Designing a minibinder for a Brevundimonas hemerythrin domain

The binder covers a mostly helical surface near the amino terminus of a hemerythrin domain-containing protein from an unclassified Brevundimonas, where nonpolar side chains and small glycines lie among charged residues. No affinity experiments back what follows: structures and outcomes alike are computed predictions.

Target sequence: MLDIHELRRQHRLIMIHATGLRGLGDMIKTRHDAEEARAAIKGIHRMLIEHLTLEDDHLYPALLAGPDSEVAAMAADCSEEMGGIRGAWVAYHDQWTAAAIAADPTRFSAATAGVIGALALRVERENTELYPAFEALARAPITARRAVG

Starting binder sequence: QKLTRYQEFLIKALEELIEAHSSRFSPEEEEELEEILEEMKENPGEFEAAFENLFERATERARR

Predicted structure:
């Protein structure tokens, strides 16, 4: 069974790094700063892709197939609205090499704010709506879990 | 040991998280965050490895 407590912990670790990257992104002055930002992007990439894969493969399918139609609709809406975050992150990761960051730090800062903001919205919705719904599903009696309308 | 600029921002981010949300964490969660903060300050050269290790363990536990 997927352990939501550990997914929340992953959220905290990822968001600490994302916040640090956001701060550094506003202060790029030198090629060395750009190299630091690039290294941070690569570290976040590994954590984020694994986290999103767990959610996309396990969390969302369970909510979508679950017995509560209102929860399934919420999961579908969240998935549709946020379904581009993986693609947006990958595009951001692939675009912003150290050389690209150094060449246009202002555009880098704006792009960073956009992708981190989108991530933060997904994290907040998952922490406050989707994760509690999954926890409730895991605790429901077996007959309630099978009652699909 | 001298912190990188990124590490300075990470420390600030973690300090703000602990202060702003301390009532939302269990005692065990708060202790873990404080230990991460102290390790970042004491051993900045091992910073990425420490976070990666914590993340990998969280991934393994999440799938149990």
């Amino acid at each position: 069974m997927l352990d939501i407590h550990e997914l929340r912990r992953q959220h905290r670790l990822i968001m600490i790094h994302a916040t640090g990257l956001r701060g550094l992104g506003d202060m790029i002055k030198t090629r060395h700063d750009a190299e630091e930002a690039r290294a941070a992007i690569k570290g976040i990439h590994r954590m984020l892709i694994e986290h999103l894969t767990l959610e996309d493969d396990h969390l969302y399918p369970a909510l979508l197939a679950g017995p509560d139609s209102e929860v399934a609709a919420m999961a579908a809406d969240c998935s549709e609205e946020m379904g581009g975050i993986r693609g947006a992150w990958v595009a951001y990761h692939d675009q912003w090499t150290a050389a690209a960051i150094a060449a246009d730090p202002t555009r880098f800062s704006a792009a960073t704010a956009g992708v981190i903001g989108a991530l933060a919205l997904r994290v907040e919705r998952e922490n406050t709506e989707l994760y509690p719904a999954f926890e409730a599903l895991a605790r429901a009696p077996i007959t309630a879990r099978r009652a699909v309308g | 040991q001298k912190l990188t600029r990124y590490q300075e921002f990470l420390i600030k981010a973690l300090e703000e998280l602990i202060e702003a949300h301390s009532s939302r964490f269990s005692p065990e969660e708060e202790e873990e965050l404080e230990e991460i903060l102290e390790e970042m300050k004491e051993n900045p050269g091992e910073f990425e490895a420490a976070f990666e290790n914590l993340f990998e363990r969280a991934t393994e536990r999440a799938r149990r």

The binder has three helices, and the first and third make most of the starting contacts. Each round applies substitutions to the best design so far and is judged against it.

How does E32Q+F51Y+F55I+R63K change affinity for the target? It probably lowers it greatly, and no reliable pose emerges. Binder Glu32 gives up its salt bridge to target Arg9, while the replaced phenylalanines had covered a largely nonpolar patch around target Leu13. Losing either could hurt, but the effects cannot be separated.

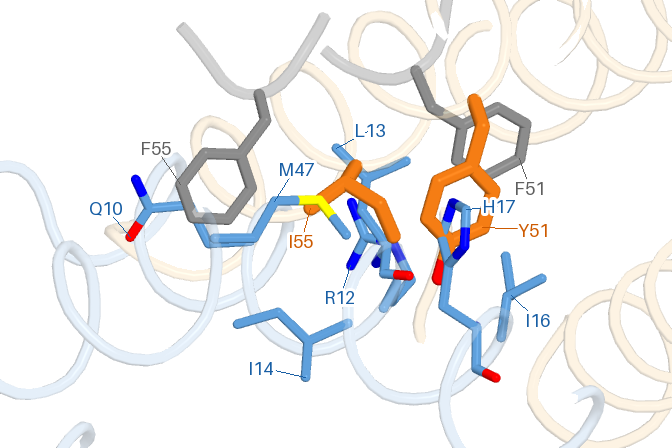
F55I+F51Y on the earlier pose near target Leu13, Ile16 and His17, with old side chains gray, new ones orange and target residues blue. Each close-up shows one of several predicted models, with close polar atoms joined by dashes; some don't hold up in repeat predictions, and the text doesn't count them.

Suppose someone swaps in F25W. Is that an upgrade for binding? No, the prediction is more of a wash, so it is set aside. Either ring rests against target Arg12, and the larger one finds no new partner.

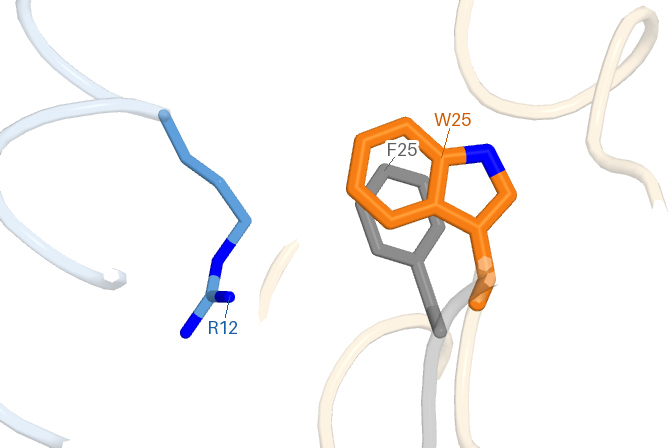
F25W beside target Arg12, with the old binder laid onto the new pose.

After R64K, does binding go down? No, it is predicted to stay about level, and the arginine is retained. The binder's terminal backbone hydrogen bond to target Met1 fades to a glancing touch, suggesting that this link matters little.

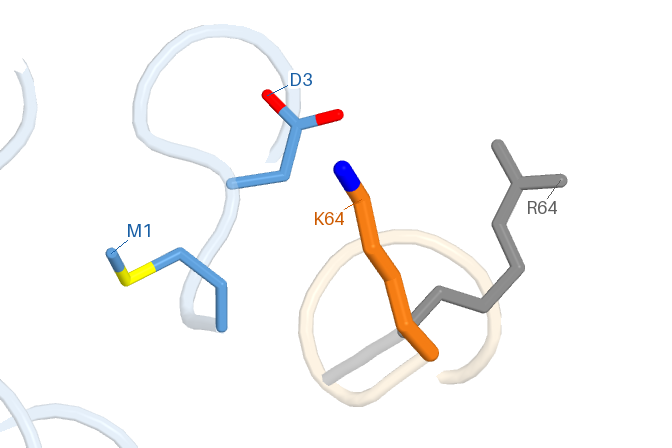
R64K near target Met1 and Asp3.

Is there any binding penalty from T4K+L10W+E29K? Yes, a large predicted one, with no dependable placement of the binder. Tryptophan may crowd the spot where binder Leu10 meets target Ile16 and His17, and binder Lys29 puts a positive charge where glutamate had paired with target Arg12.

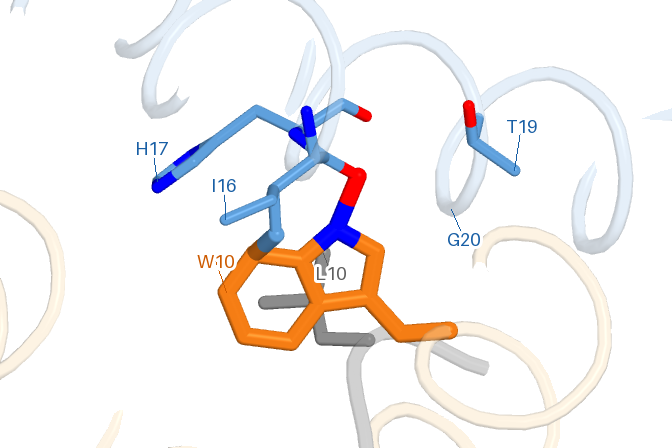
L10W near target Ile16, His17, Thr19 and Gly20.

What does F9Q+L14M+T59S do to affinity? It probably raises it, and this becomes the best design so far. Binder Gln9 covers the same target residues as phenylalanine did, including Gly20 and Gly23, and binder Met14 stays on target Ile16. Binder Ser59 hydrogen-bonds to target Glu50, whereas threonine bonded to Gln10. These modest differences do not clearly explain the gain.

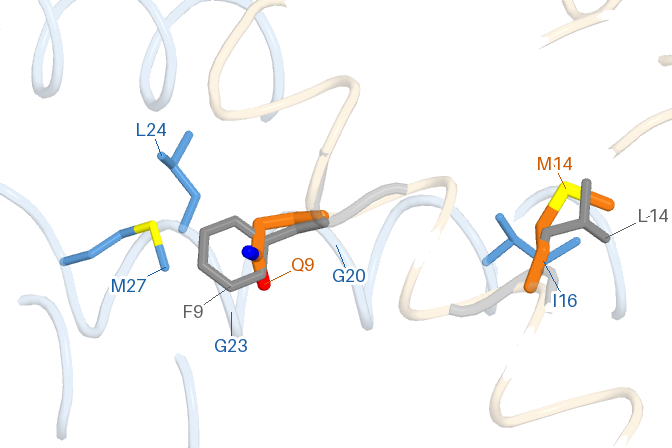
F9Q+L14M near target Ile16, Gly20, Gly23, Leu24 and Met27.

Would R61L be an upgrade? Yes, a large predicted upgrade, and it is carried forward. Binder Arg61 had formed a salt bridge with target Glu6, while leucine makes no lasting contact. The pose shifts, bringing binder Phe55 against target Arg9, Arg12 and Ile16, and the salt bridges from binder Arg24, Glu29 and Glu32 disappear. The benefit may come from letting the third helix settle into better packing.

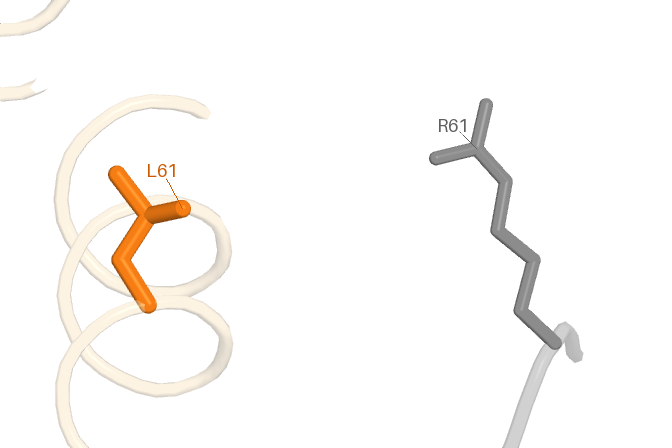
R61L with the old binder laid onto the new pose and no target residue close enough to draw.

With T4S+Y6F+A62L, does binding fall? Yes, it is predicted to fall sharply, leaving no convincing pose. Binder Tyr6 had hydrogen-bonded to target His17 while lying against Gly20, Leu21, Leu24 and Ala40. Phenylalanine keeps the ring but lacks the hydroxyl, a plausible cause, though serine also trims the binder threonine that touched target Glu36.

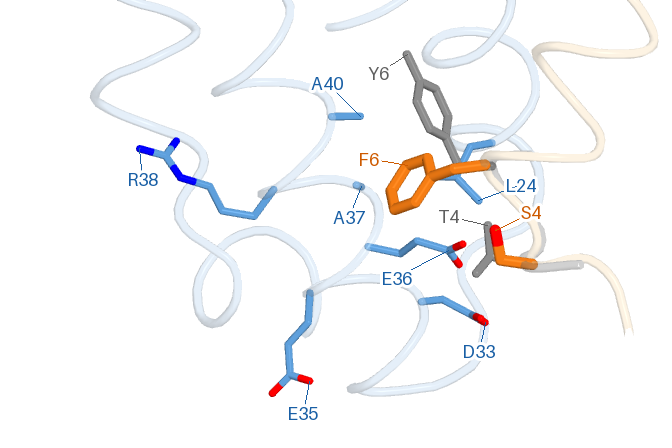
Y6F+T4S on the earlier pose near target Leu24, Asp33, Glu36 and Ala40.

Does A62L alone carry a penalty? None; it brings a predicted bonus and is kept. Alanine had no steady partner, but leucine reaches target Arg12, whose long side chain offers a surface for nonpolar packing. Binder Phe51 also gains contact with target Leu13. The previous round's loss therefore points toward T4S, Y6F or both.

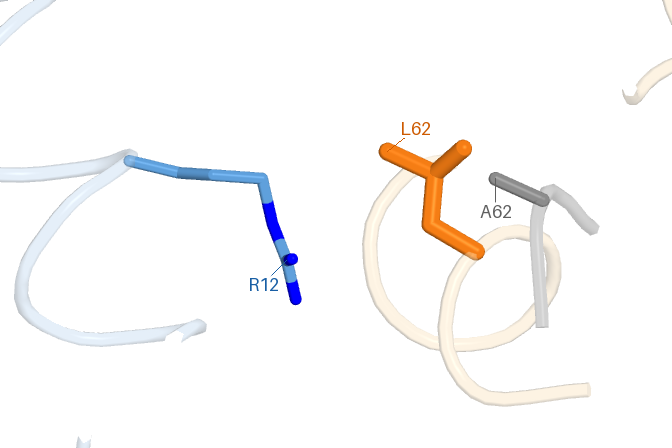
A62L beside target Arg12.

How does Y6F+Q9Y+L10V+R63T affect affinity? It probably lowers it steeply, and the binder's position becomes uncertain. The hydroxyl of binder Tyr6 is again missing, and valine shortens the side chain that reached target Ile16 and His17. Either could loosen the first helix, though neither is isolated.

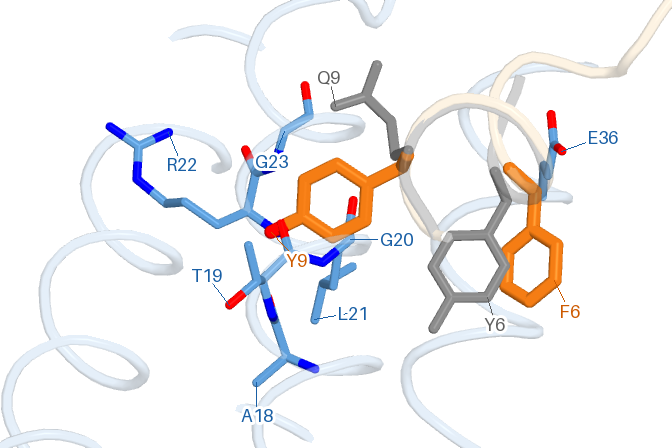
Y6F+Q9Y on the earlier pose near target Gly20, Leu21, Gly23 and Glu36.

Suppose R5E+Y6F+Q9V+L62M goes in. Does binding improve? No, the model gives a severe downgrade and no trustworthy pose. Binder Arg5 had paired with target Asp33 and hydrogen-bonded to the backbone of target Met27. Glutamate would face that aspartate with a like charge, probably compounding the loss of the tyrosine hydroxyl.

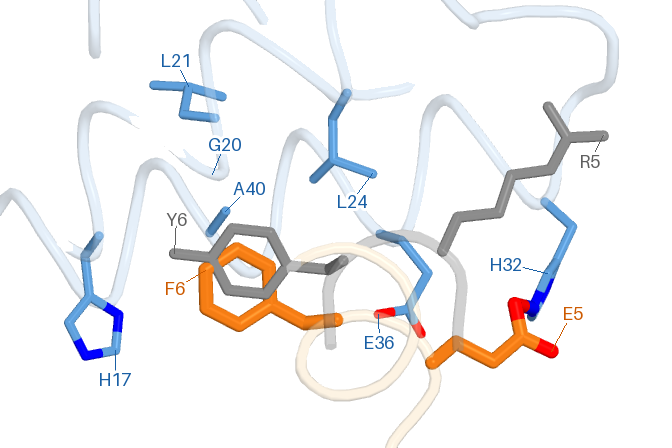
Y6F+R5E near target His17, Leu24 and Glu36.

Does binding weaken after E30L+A58M+R63A? No, it is expected to hold about level, and the set is not adopted. Binder position 30 remains out of steady contact, binder Met58 only grazes target Ile16, and binder Ala63 retains a faint touch on target His5, where arginine had packed. All appear peripheral.

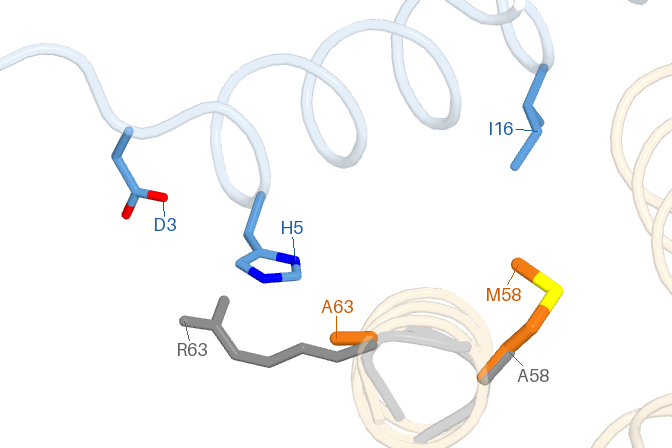
R63A+A58M near target Asp3, His5 and Ile16.

Any penalty from L10M+F51L+F55N+R63F? Yes, a heavy computed one. Binder Met10 and Leu51 keep their predecessors' partners, but binder Asn55 trades broad packing on target Arg9, Arg12, Leu13 and Ile16 for hydrogen bonds to the arginines. Binder Phe63 lets go of target His5. The pose shifts and binder Tyr6 loses a hydrogen bond to target His17. Polar contacts seem a poor replacement for aromatic cover here.

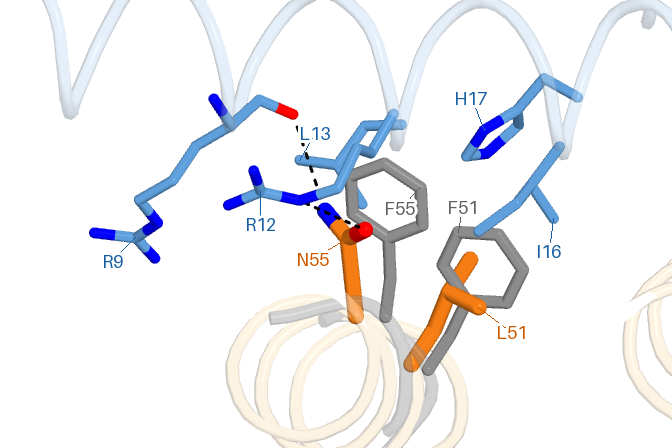
F55N+F51L near target Arg9, Arg12, Leu13 and Ile16, with the old binder laid onto the new pose.

What happens to affinity with R5A+L10A+A13G+R63K? It probably drops a long way, with no credible pose remaining. The first helix sheds side chains that met target Asp33, Ile16, His17 and Thr19, and glycine may also destabilize the helix itself.

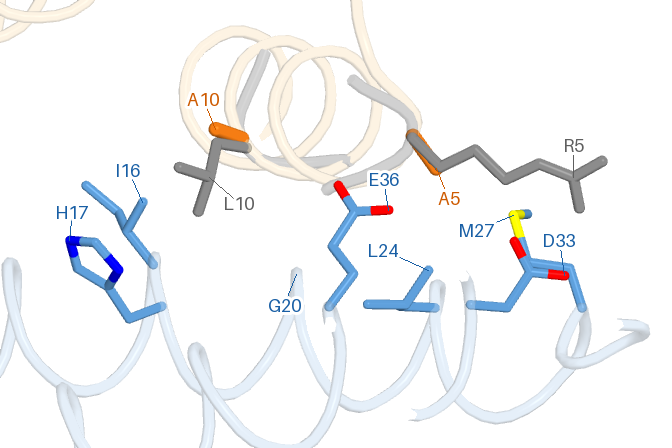
R5A+L10A on the earlier pose near target Ile16, His17, Met27 and Asp33.

Is T4I an upgrade? No, it is a predicted downgrade. Binder Thr4 hydrogen-bonds to target Glu36, whereas isoleucine can only lean on it, and binder Tyr6 stops packing there too. This acidic site appears to prefer a hydrogen-bond donor.

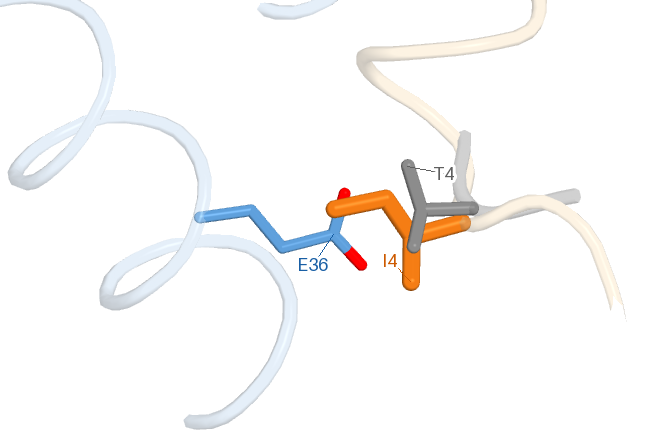
T4I beside target Glu36.

After L17M+I36L+E42D+A58M, does binding go down? No, it is predicted to go up, making this the best design so far. Binder Leu17 touched only target Arg12, while flexible methionine reaches Ile16 as well. Binder Met58 brushes both, and binder positions 36 and 42 stay off the interface. Fuller coverage of this patch may explain the gain, but no single substitution can claim it.

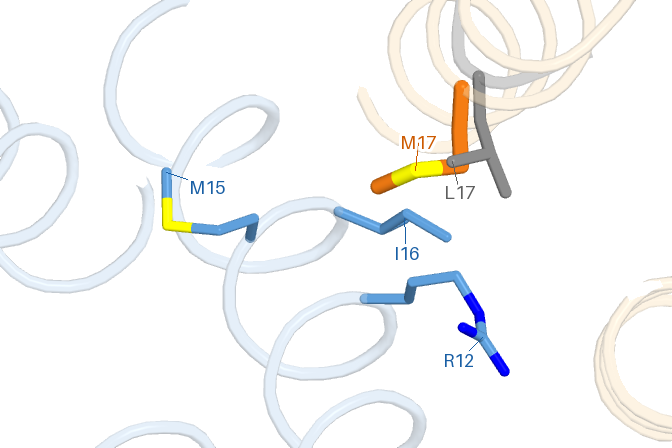
L17M near target Arg12, Met15 and Ile16.

Is there a cost to R5K+Y6W+Q9R+A13L? Yes, a large predicted cost, and no pose can be relied on. Tryptophan cannot copy the tyrosine's hydroxyl geometry at target His17, and leucine may overfill the space where binder Ala13 meets target Ile16 and Thr19. Lysine preserves the charge at binder position 5 but offers less varied hydrogen bonding.

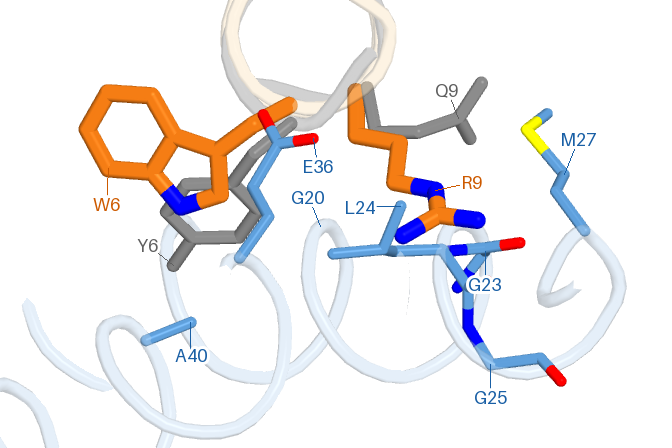
Y6W+Q9R on the earlier pose near target Gly20, Gly23, Leu24 and Glu36.

How does R5V+Q9R+M17W+R63Q change affinity? It probably lowers it substantially. Binder Val5 touches target Leu24 but forfeits the links to Met27 and Asp33, while binder Gln63 loses the salt bridge to target Asp3. Binder Arg9 broadens its packing and binder Trp17 keeps methionine's partners, yet binder Leu62 leaves target Arg12. The lost polar links are plausible causes.

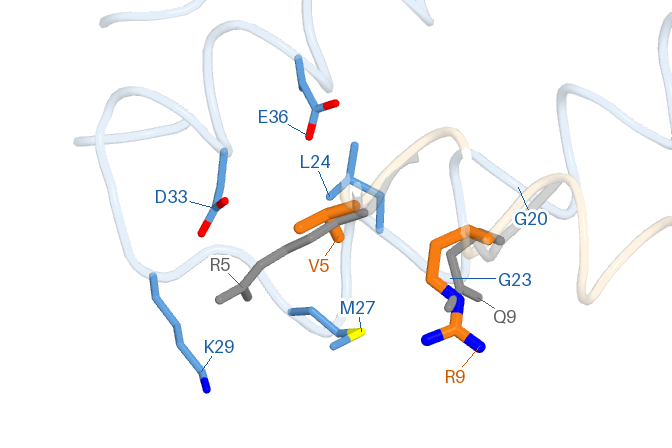
Q9R+R5V near target Gly20, Leu24, Met27 and Asp33.

The best design overall carries F9Q+L14M+L17M+I36L+E42D+A58M+T59S+R61L+A62L. It is predicted to bind far better than the start, with a confidently modelled interface.

Final binder sequence: QKLTRYQEQLIKAMEEMIEAHSSRFSPEEEEELEELLEEMKDNPGEFEAAFENLFERMSELLRR

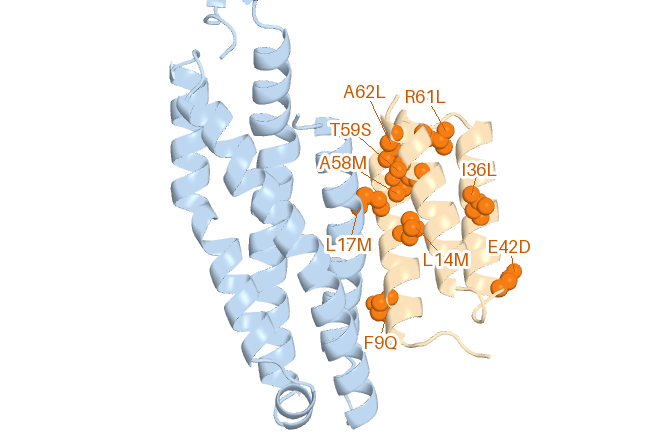
The whole final complex, with the target pale blue, the binder pale orange and side chains that differ from the start as orange spheres.

What does this target want from a binder? At one end, the predictions favor a hydrogen-bond donor at binder position 4 for target Glu36, arginine at 5 for target Asp33 and Met27, and tyrosine at 6 for target His17 and its nonpolar neighbors. The last two were never changed alone, but every round replacing either fared far worse. Along the first helix, the favored design lays Gln9 over the target's glycines and surrounds target Ile16 with Leu10, small Ala13, Met14 and Met17.

On the third helix, the predictions favor phenylalanines at binder positions 51 and 55 over target Leu13 and Ile16, leucine at 62 against target Arg12, and leucine over arginine at 61. They argue against a nonpolar residue at binder position 4 and, less certainly, against acid at 5, much larger or smaller side chains at 10 and 13, or a small polar residue at 55. Not every salt bridge needs preserving, since the largest predicted gain comes as several are given up.